# Recognition of an S1 motif domain by an antibody Fv

The target is the S1 motif domain of polyribonucleotide nucleotidyltransferase from Koribacter versatilis: GKTYLGTVTRLADFGAFVEILPGTDGLLHISEVAEHRIKDVKDELHEGDQVLVKVLAVDGNRIKLSRK

The starting binder is an antibody Fv: VH: EVQLVQSGAEVKKPGSSVKVSCKASGGSFRYSAISWVRQAPGQGLEWMGGIITFLLTTNYAQKFQGRVTITADESTSTAYMELSSLRSEDTAVYYCARQPAEDEKQEYPSWGQGTLVTVSS VL: NFMLTQPHSVSESPGKTVTISCTRSSGSISGYSVYWYQQRPGSAPTTVIYRDTERASGVPDRFSGSIDSSSNSASLTISGLKTEDEADYYCQSYDRDKDIYVFGGGTKLTVL

Computed backbone of the complex, before any changes:
């Protein structure tokens, strides 16, 4: 449930990977990027962007993120 | 570049199950999504379901809900599709397809060679 | 849920231009990315067009993708047809609300 200022490291059609701590990344699914509908992740985010994200779930090293 | 190699053809009896493997090489398995698509003889492509490998989250087409299970093993870069309660209508070529992250050279899906599954009595 | 409708077959002579349509039954075609795949007999599909208009690596520029919001359709246009273009062509669209993919019924292209 905590919020982090993360850095976008990779983009994919299904979302963006965001490094929230050194060596730790999570997946920001495209459905969690904005309140409005997004056609393409690269319309909203770019590699290197700093984004404020909230941790929705953690399962081992599998971290689910949201910008909502 | 990215290669997807699927397990070999199978012949199954009605009521049984089949598990098809899809091994990826030449790209990042962790940061990809794997879809499973089938094609009955003389028919079109039909999406069955997929998995986002980073989260191991799955989605299935409603038609296959309850009969299909998609899994992934990051240590071997292999995705699996298991279809249960097989019927003759399940005779088809089963394909895996991989959607990469955009920082790879290839920003569009790669396809496996296909696995023929024949269901006959 | 929605459907993607393609013509069952199209044919045209070498050197000419063909357009294969892909009409979405509900929801806007322009709200979701459209992919186009080519499948030759006995082979796995290969990607031709991704994200509506982008050509996959190695695909000649005579292949183009487009979106027509007024008819709620996507199109694959192949100019300067060659006999090697003879194949089945499928459109695909994604429903991000449900995380599902939908394929069109496929179009057999014959080059006479």
């Amino acid at each position: 449930g905590k919020t982090y200022l993360g850095t976008v490291t990779r983009l994919a059609d299904f979302g963006a990977f965001v490094e929230i701590l050194p060596g730790t990344d999570g997946l920001l699914h495209i459905s969690e990027v904005a309140e409005h509908r997004i056609k393409d992740v690269k319309d909203e985010l770019h590699e290197g962007d700093q984004v404020l994200v909230k941790v929705l779930a953690v399962d081992g090293n599998r971290i689910k993120l949201s910008r909502k | 570049e990215v290669q997807l190699v699927q397990s070999g053809a199978e012949v199954k009896k009605p009521g049984s199950s089949v598990k098809v493997s899809c091994k990826a090489s030449g790209g990042s398995f962790r940061y990809s999504a794997i879809s499973w698509v089938r094609q009955a003889p003389g028919q079109g492509l039909e999406w069955m379901g997929g998995i986002i490998t980073f989260l191991l989250t799955t989605n299935y087409a409603q038609k296959f809900q309850g009969r299909v299970t998609i899994t992934a093993d990051e240590s071997t870069s292999t995705a699996y599709m298991e279809l249960s309660s097989l019927r003759s209508e399940d005779t088809a070529v089963y394909y895996c397809a991989r959607q990469p992250a955009e920082d790879e050279k290839q920003e569009y899906p790669s396809w496996g060679q296909g696995t023929l599954v024949t269901v006959s009595s | 849920n929605f459907m993607l409708t393609q013509p069952h077959s199209v044919s045209e002579s070498p050197g000419k231009t063909v357009t294969i349509s892909c009409t979405r039954s509900s929801g806007s075609i322009s709200g979701y990315s459209v992919y186009w795949y080519q499948q030759r007999p006995g082979s796995a599909p290969t990607t031709v067009i991704y994200r509506d208009t982008e050509r996959a690596s190695g695909v000649p520029d005579r292949f183009s993708g487009s979106i027509d919001s007024s008819s709620n359709s996507a199109s694959l246009t192949i100019s300067g047809l060659k006999t090697e273009d003879e194949a089945d062509y499928y459109c695909q669209s994604y429903d991000r609300d449900k995380d599902i993919y939908v394929f069109g019924g496929g179009t057999k292209l014959t080059v006479l």

Binder residues carry the prefix H: or L: for the heavy or light chain, and unprefixed residues belong to the target. Numbering is sequential along each chain, with no antibody scheme applied.

The site has a nonpolar patch, formed by Phe14, Phe17 and Leu27 and bordered by Arg10, Asp25 and Arg62, which the heavy chain covers. The light chain meets Asp13 and the charged loop from Arg37 to Asp40. All structures and outcomes here are computed predictions, untested by experiment.

## 1. H:A101L

H:Ala101, in CDR-H3, only grazes Leu11 and Ala12. When it is swapped for leucine, predicted binding is unaffected. The longer side chain reaches Arg10 and Phe17, but the added contact brings no evident benefit, and the starting design remains the best so far.

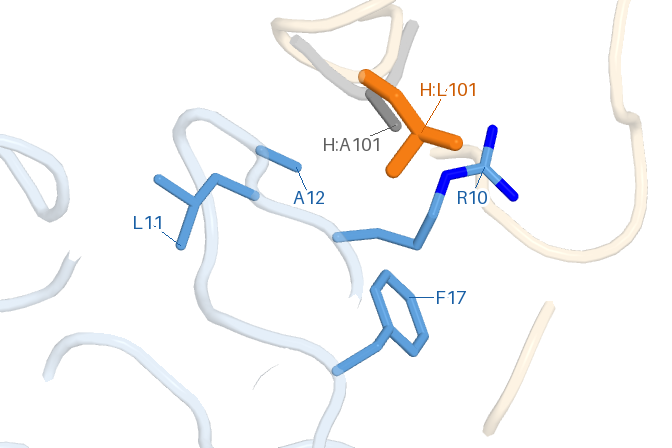
H:A101L, with the old side chain in gray, the new one in orange, and target residues Arg10, Leu11, Ala12 and Phe17 in blue. These views use one predicted model apiece and draw its polar contacts as dashes; the text follows the consensus of the predictions, so the two can differ.

## 2. L:S30Y

L:Ser30, in CDR-L1, makes a backbone hydrogen bond to Lys39. With tyrosine here, the modelled affinity stays where it was. The bond survives, as expected of one that needs no particular side chain. H:Glu102 also gains a salt bridge to Lys42, but the swap is not kept.

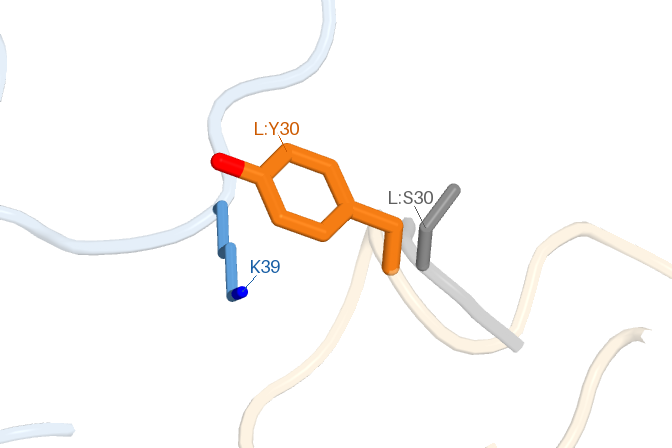
L:S30Y beside Lys39.

## 3. L:S33F

L:Ser33, also in CDR-L1, scarcely reaches Lys39 and Asp40. On this prediction, phenylalanine would make binding stronger. Its ring lies against both residues, probably covering surface that serine leaves open, such as the hydrocarbon stem of the lysine. Although H:Gln99 loses its packing against Asp13, this becomes the best design so far.

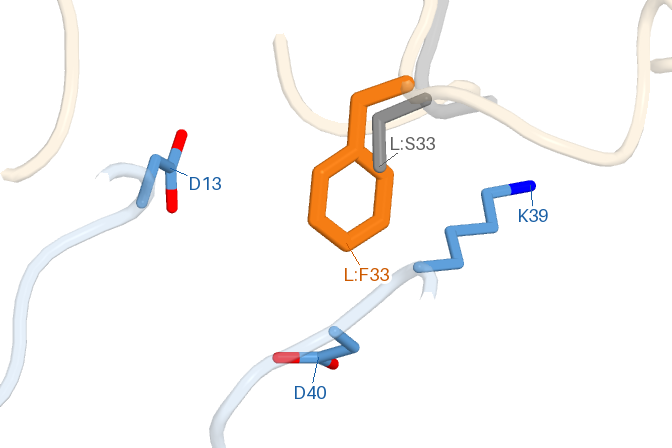
L:S33F with Asp13, Lys39 and Asp40.

## 4. L:R96I

L:Arg96, in CDR-L3, touches Ile30 and hydrogen-bonds to the Ile38 backbone, close to the like charge of Arg37. The isoleucine variant is predicted to bind about as tightly as the best design so far, and is set aside. Isoleucine contacts Ile30 and Arg37. Relief of repulsion may be offset by the lost hydrogen bond.

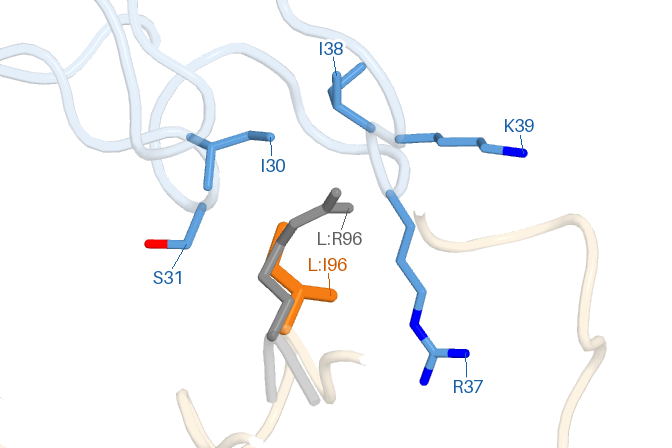
L:R96I with Ile30, Ser31, Arg37, Ile38 and Lys39.

## 5. H:D103E

H:Asp103, in CDR-H3, rests against Arg10 and forms a salt bridge with it. On lengthening it to glutamate, computed binding is unaffected. Contact with Arg10 persists without the bridge, while L:Asp99 gains a hydrogen bond to His29. The changes may cancel, and aspartate stays.

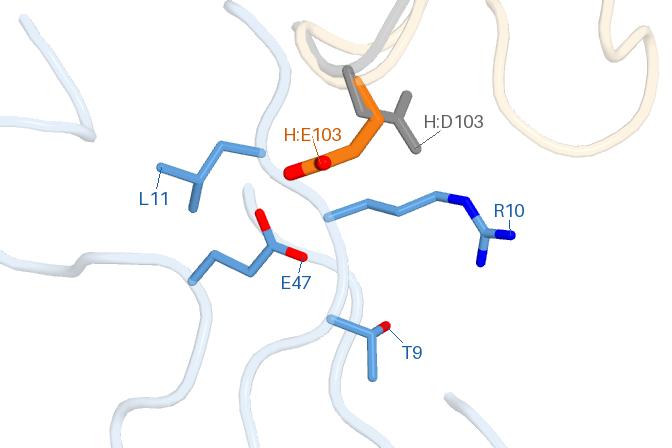
H:D103E with Thr9, Arg10, Leu11 and Glu47.

## 6. L:G31N

L:Gly31, in CDR-L1, has only glancing contact with Lys39. With asparagine, the expected affinity does not move. The new residue engages Lys39 no more closely, so it seems to add nothing, and glycine is retained.

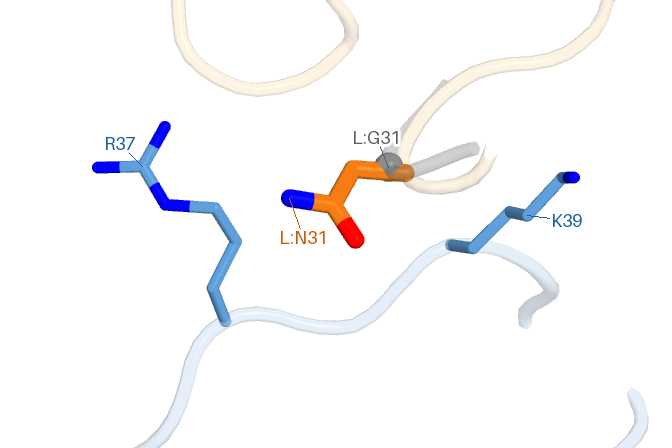
L:G31N near Arg37 and Lys39.

## 7. H:L55F

H:Leu55, in CDR-H2, nestles against Leu27, Arg62 and Lys64. As modelled, phenylalanine would make binding weaker. The ring contacts Arg62, Ile63 and Lys64 but leaves Leu27. Branched leucine, which is kept, probably fits this part of the nonpolar patch better than a flat ring.

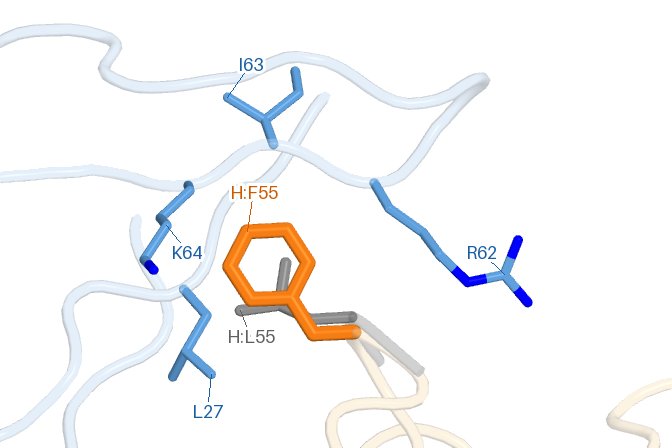
H:L55F with Leu27, Arg62, Ile63 and Lys64.

## 8. H:E102L

H:Glu102, in CDR-H3, touches Leu11 and Lys42, and its backbone hydrogen-bonds to that of Leu11. The leucine variant may well bind more tightly than the best design so far, by this prediction, and takes its place. Leucine preserves those contacts and adds Ala12. The position appears to reward nonpolar surface over an acid, despite the nearby lysine and a new approach of H:Asp103 to the like-charged Glu47.

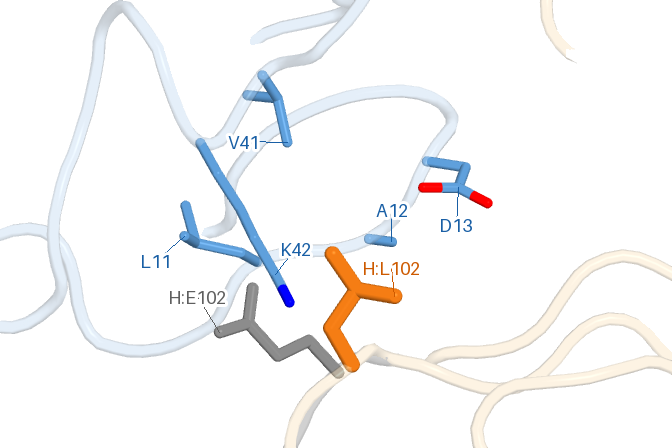
H:E102L with Leu11, Ala12, Asp13, Val41 and Lys42.

## 9. L:Y32N

L:Tyr32, in CDR-L1, leans on Arg37. When asparagine replaces it, predicted binding is unaffected. The smaller residue gives up Arg37 and merely brushes Lys39, while L:Asp97 forms a possibly compensating salt bridge with Arg37. The swap is not carried forward.

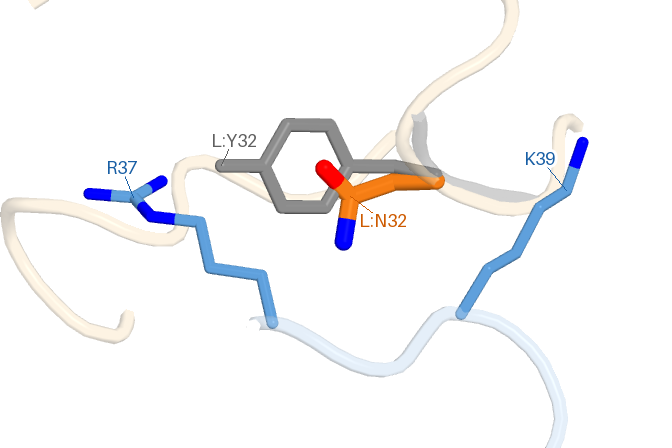
L:Y32N near Arg37 and Lys39.

## 10. L:Y32F

This swap removes only the hydroxyl from the same tyrosine beside Arg37. With phenylalanine, the computed affinity holds level. The ring just skims Arg37 and Lys39, and L:Asp97 again pairs with Arg37. Tyrosine stays, although both designs suggest that its contact is dispensable.

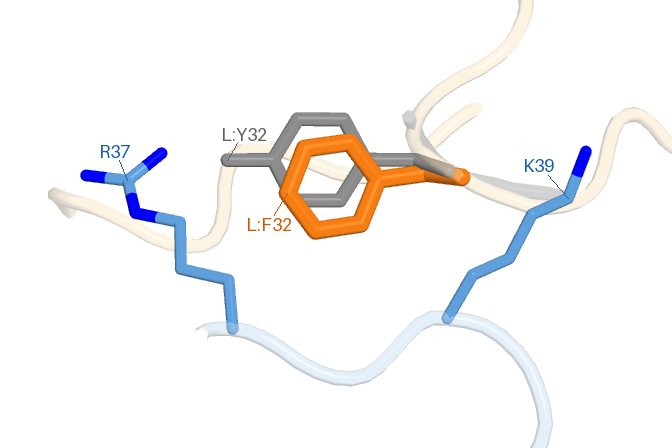
L:Y32F near Arg37 and Lys39.

## 11. H:Y31M

H:Tyr31, in CDR-H1, lies against Arg10 and Phe17 and hydrogen-bonds to Asp25. On this prediction, methionine would weaken binding, so tyrosine is kept. Methionine preserves the packing but not the hydrogen bond, and the salt bridge from H:Arg30 to Asp25 also disappears. Releasing Asp25 probably costs more than a new bridge from H:Glu104 to Arg10 returns.

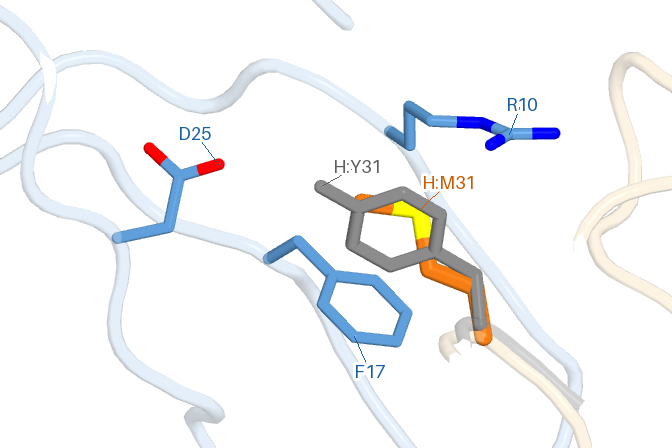
H:Y31M with Arg10, Phe17 and Asp25.

## 12. H:S32K

H:Ser32, in CDR-H1, sits at the fringe of Phe14. The lysine variant is expected to bind far less tightly than the best design so far, and is dropped. Lysine likewise hardly meets Phe14, and H:Glu104 gains a salt bridge to Arg10, so the contacts do not explain the loss. A long, charged side chain may be hard to accommodate in this loop.

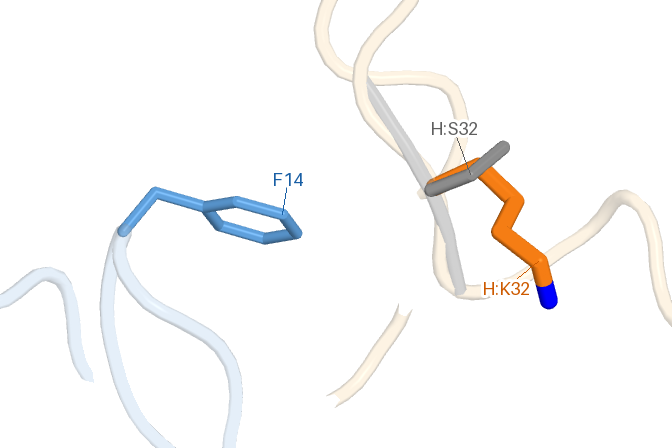
H:S32K beside Phe14.

## 13. H:I52N

H:Ile52, in CDR-H2, presses against Phe14. On swapping it for asparagine, modelled binding suffers. Asparagine makes only faint contact with Phe14 and Leu27, and H:Leu55 loses touch with Arg62. A polar amide is probably a poor partner for this nonpolar surface, and isoleucine stays.

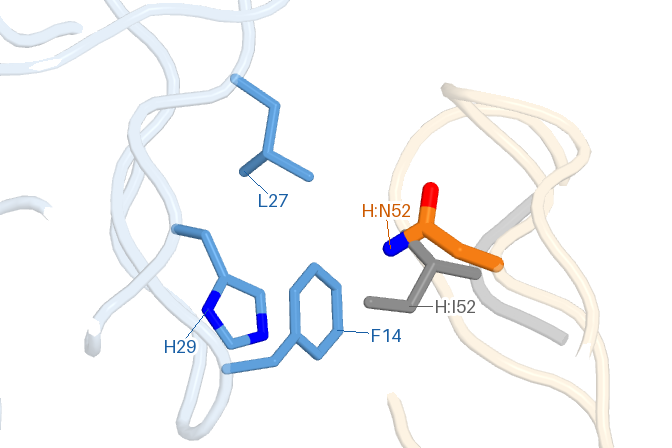
H:I52N with Phe14, Leu27 and His29.

## 14. L:G31L

In the best design so far, L:Gly31 makes a backbone hydrogen bond to Arg37. With leucine, the predicted affinity stays where it was. Packing against Arg37 replaces the bond in what looks like an even trade, and glycine remains.

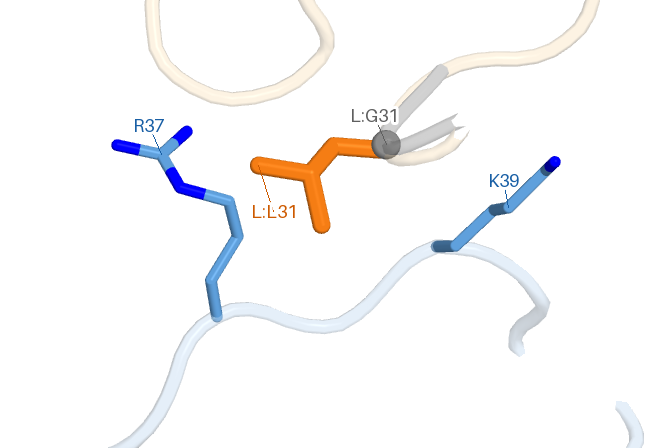
L:G31L near Arg37 and Lys39.

## 15. L:F33G

L:Phe33, introduced in design 3, covers Lys39 and Asp40. As computed, glycine would make binding much weaker. It has no lasting contact with the target, and a new salt bridge from L:Asp97 to Arg37 does not make up the loss. The ring is retained: its advantage over both serine and glycine suggests that filling this space matters.

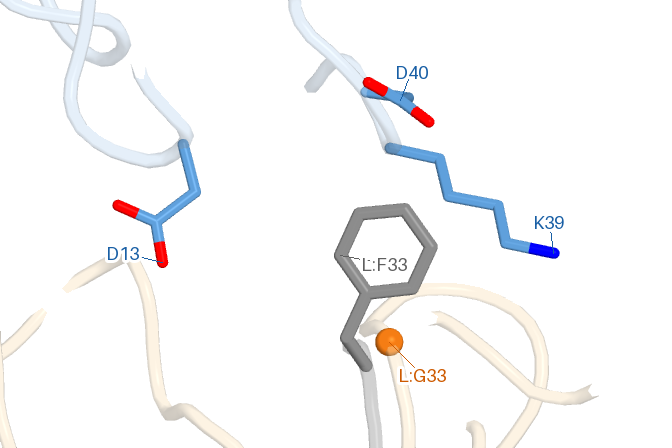
L:F33G with Asp13, Lys39 and Asp40.

## 16. L:R96N

L:Arg96 still touches Ile30 and bonds to the Ile38 backbone, near the positive Arg37. The asparagine variant is predicted to bind far more tightly than the best design so far, and replaces it.

Asparagine keeps the Ile30 contact and hydrogen-bonds to Arg37 and to the backbones of Asp13 and Lys39. Around it, L:Tyr94 meets Asp13, L:Asp95 forms a salt bridge with Arg37, and L:Asp97 touches Ser31. Isoleucine also removes the charge yet gains nothing, so the benefit probably depends on the short amide's hydrogen bonds and a closer seating of CDR-L3.

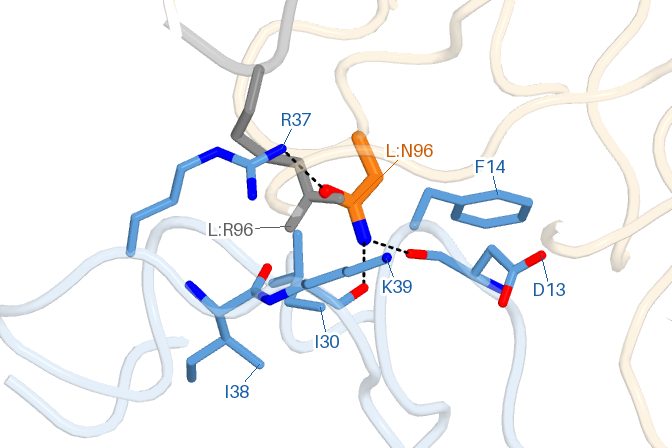
L:R96N, with the old binder laid onto the new pose, among Asp13, Phe14, Ile30, Arg37, Ile38 and Lys39.

## 17. L:R51K

L:Arg51, in CDR-L2, forms salt bridges with Asp13 and Asp40, near the like charge of Lys42. When lysine takes its place, predicted binding is unaffected. Lysine keeps the Asp13 bridge and remains near Lys42, but loses Asp40, while L:Phe33 and L:Tyr94 slip off Asp13. New bridges from H:Glu107 to Lys42 and from L:Asp97 to Arg37 may compensate. Arginine stays.

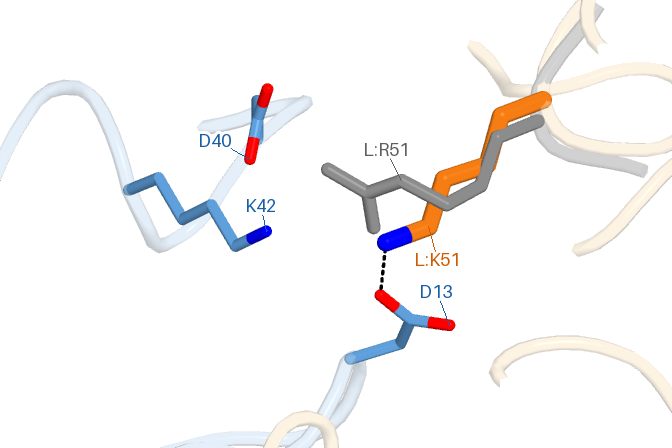
L:R51K with Asp13, Asp40 and Lys42.

## What the target wants from a binder

The best design overall carries L:S33F, H:E102L and L:R96N. It is predicted to bind far better than the start, with a confidently modelled interface.

Its sequence is: VH: EVQLVQSGAEVKKPGSSVKVSCKASGGSFRYSAISWVRQAPGQGLEWMGGIITFLLTTNYAQKFQGRVTITADESTSTAYMELSSLRSEDTAVYYCARQPALDEKQEYPSWGQGTLVTVSS VL: NFMLTQPHSVSESPGKTVTISCTRSSGSISGYFVYWYQQRPGSAPTTVIYRDTERASGVPDRFSGSIDSSSNSASLTISGLKTEDEADYYCQSYDNDKDIYVFGGGTKLTVL

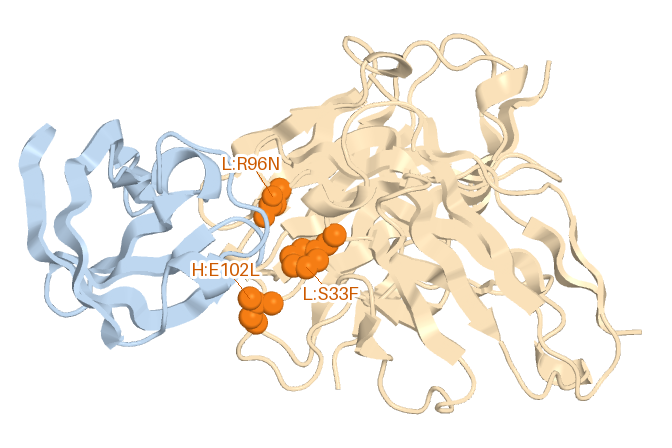
The whole final complex, with the target in pale blue, the binder in pale orange, and side chains that differ from the start as orange spheres.

On the heavy chain, the predictions favor aliphatic side chains against the target's nonpolar surface: H:Ile52 at Phe14, H:Leu55 at Leu27, and H:Leu102 at Leu11 and Ala12. They also favor H:Tyr31, which offers both a ring for Phe17 and a hydrogen bond for Asp25.

On the light chain, they favor an aromatic ring at L:33, over Lys39 and Asp40, and a short, neutral amide at L:96 that can bond to Arg37 and the target backbone. The swaps tried at L:30, L:31, L:32, H:101 and H:103 make little predicted difference, as does exchanging one positive residue for another at L:51.

The predictions disfavor lysine at H:32, a polar amide at H:52, phenylalanine at H:55, methionine at H:31 and a very small residue at L:33. An extra salt bridge is a poor guide by itself, since new ones appear in designs predicted to bind better, worse and no differently.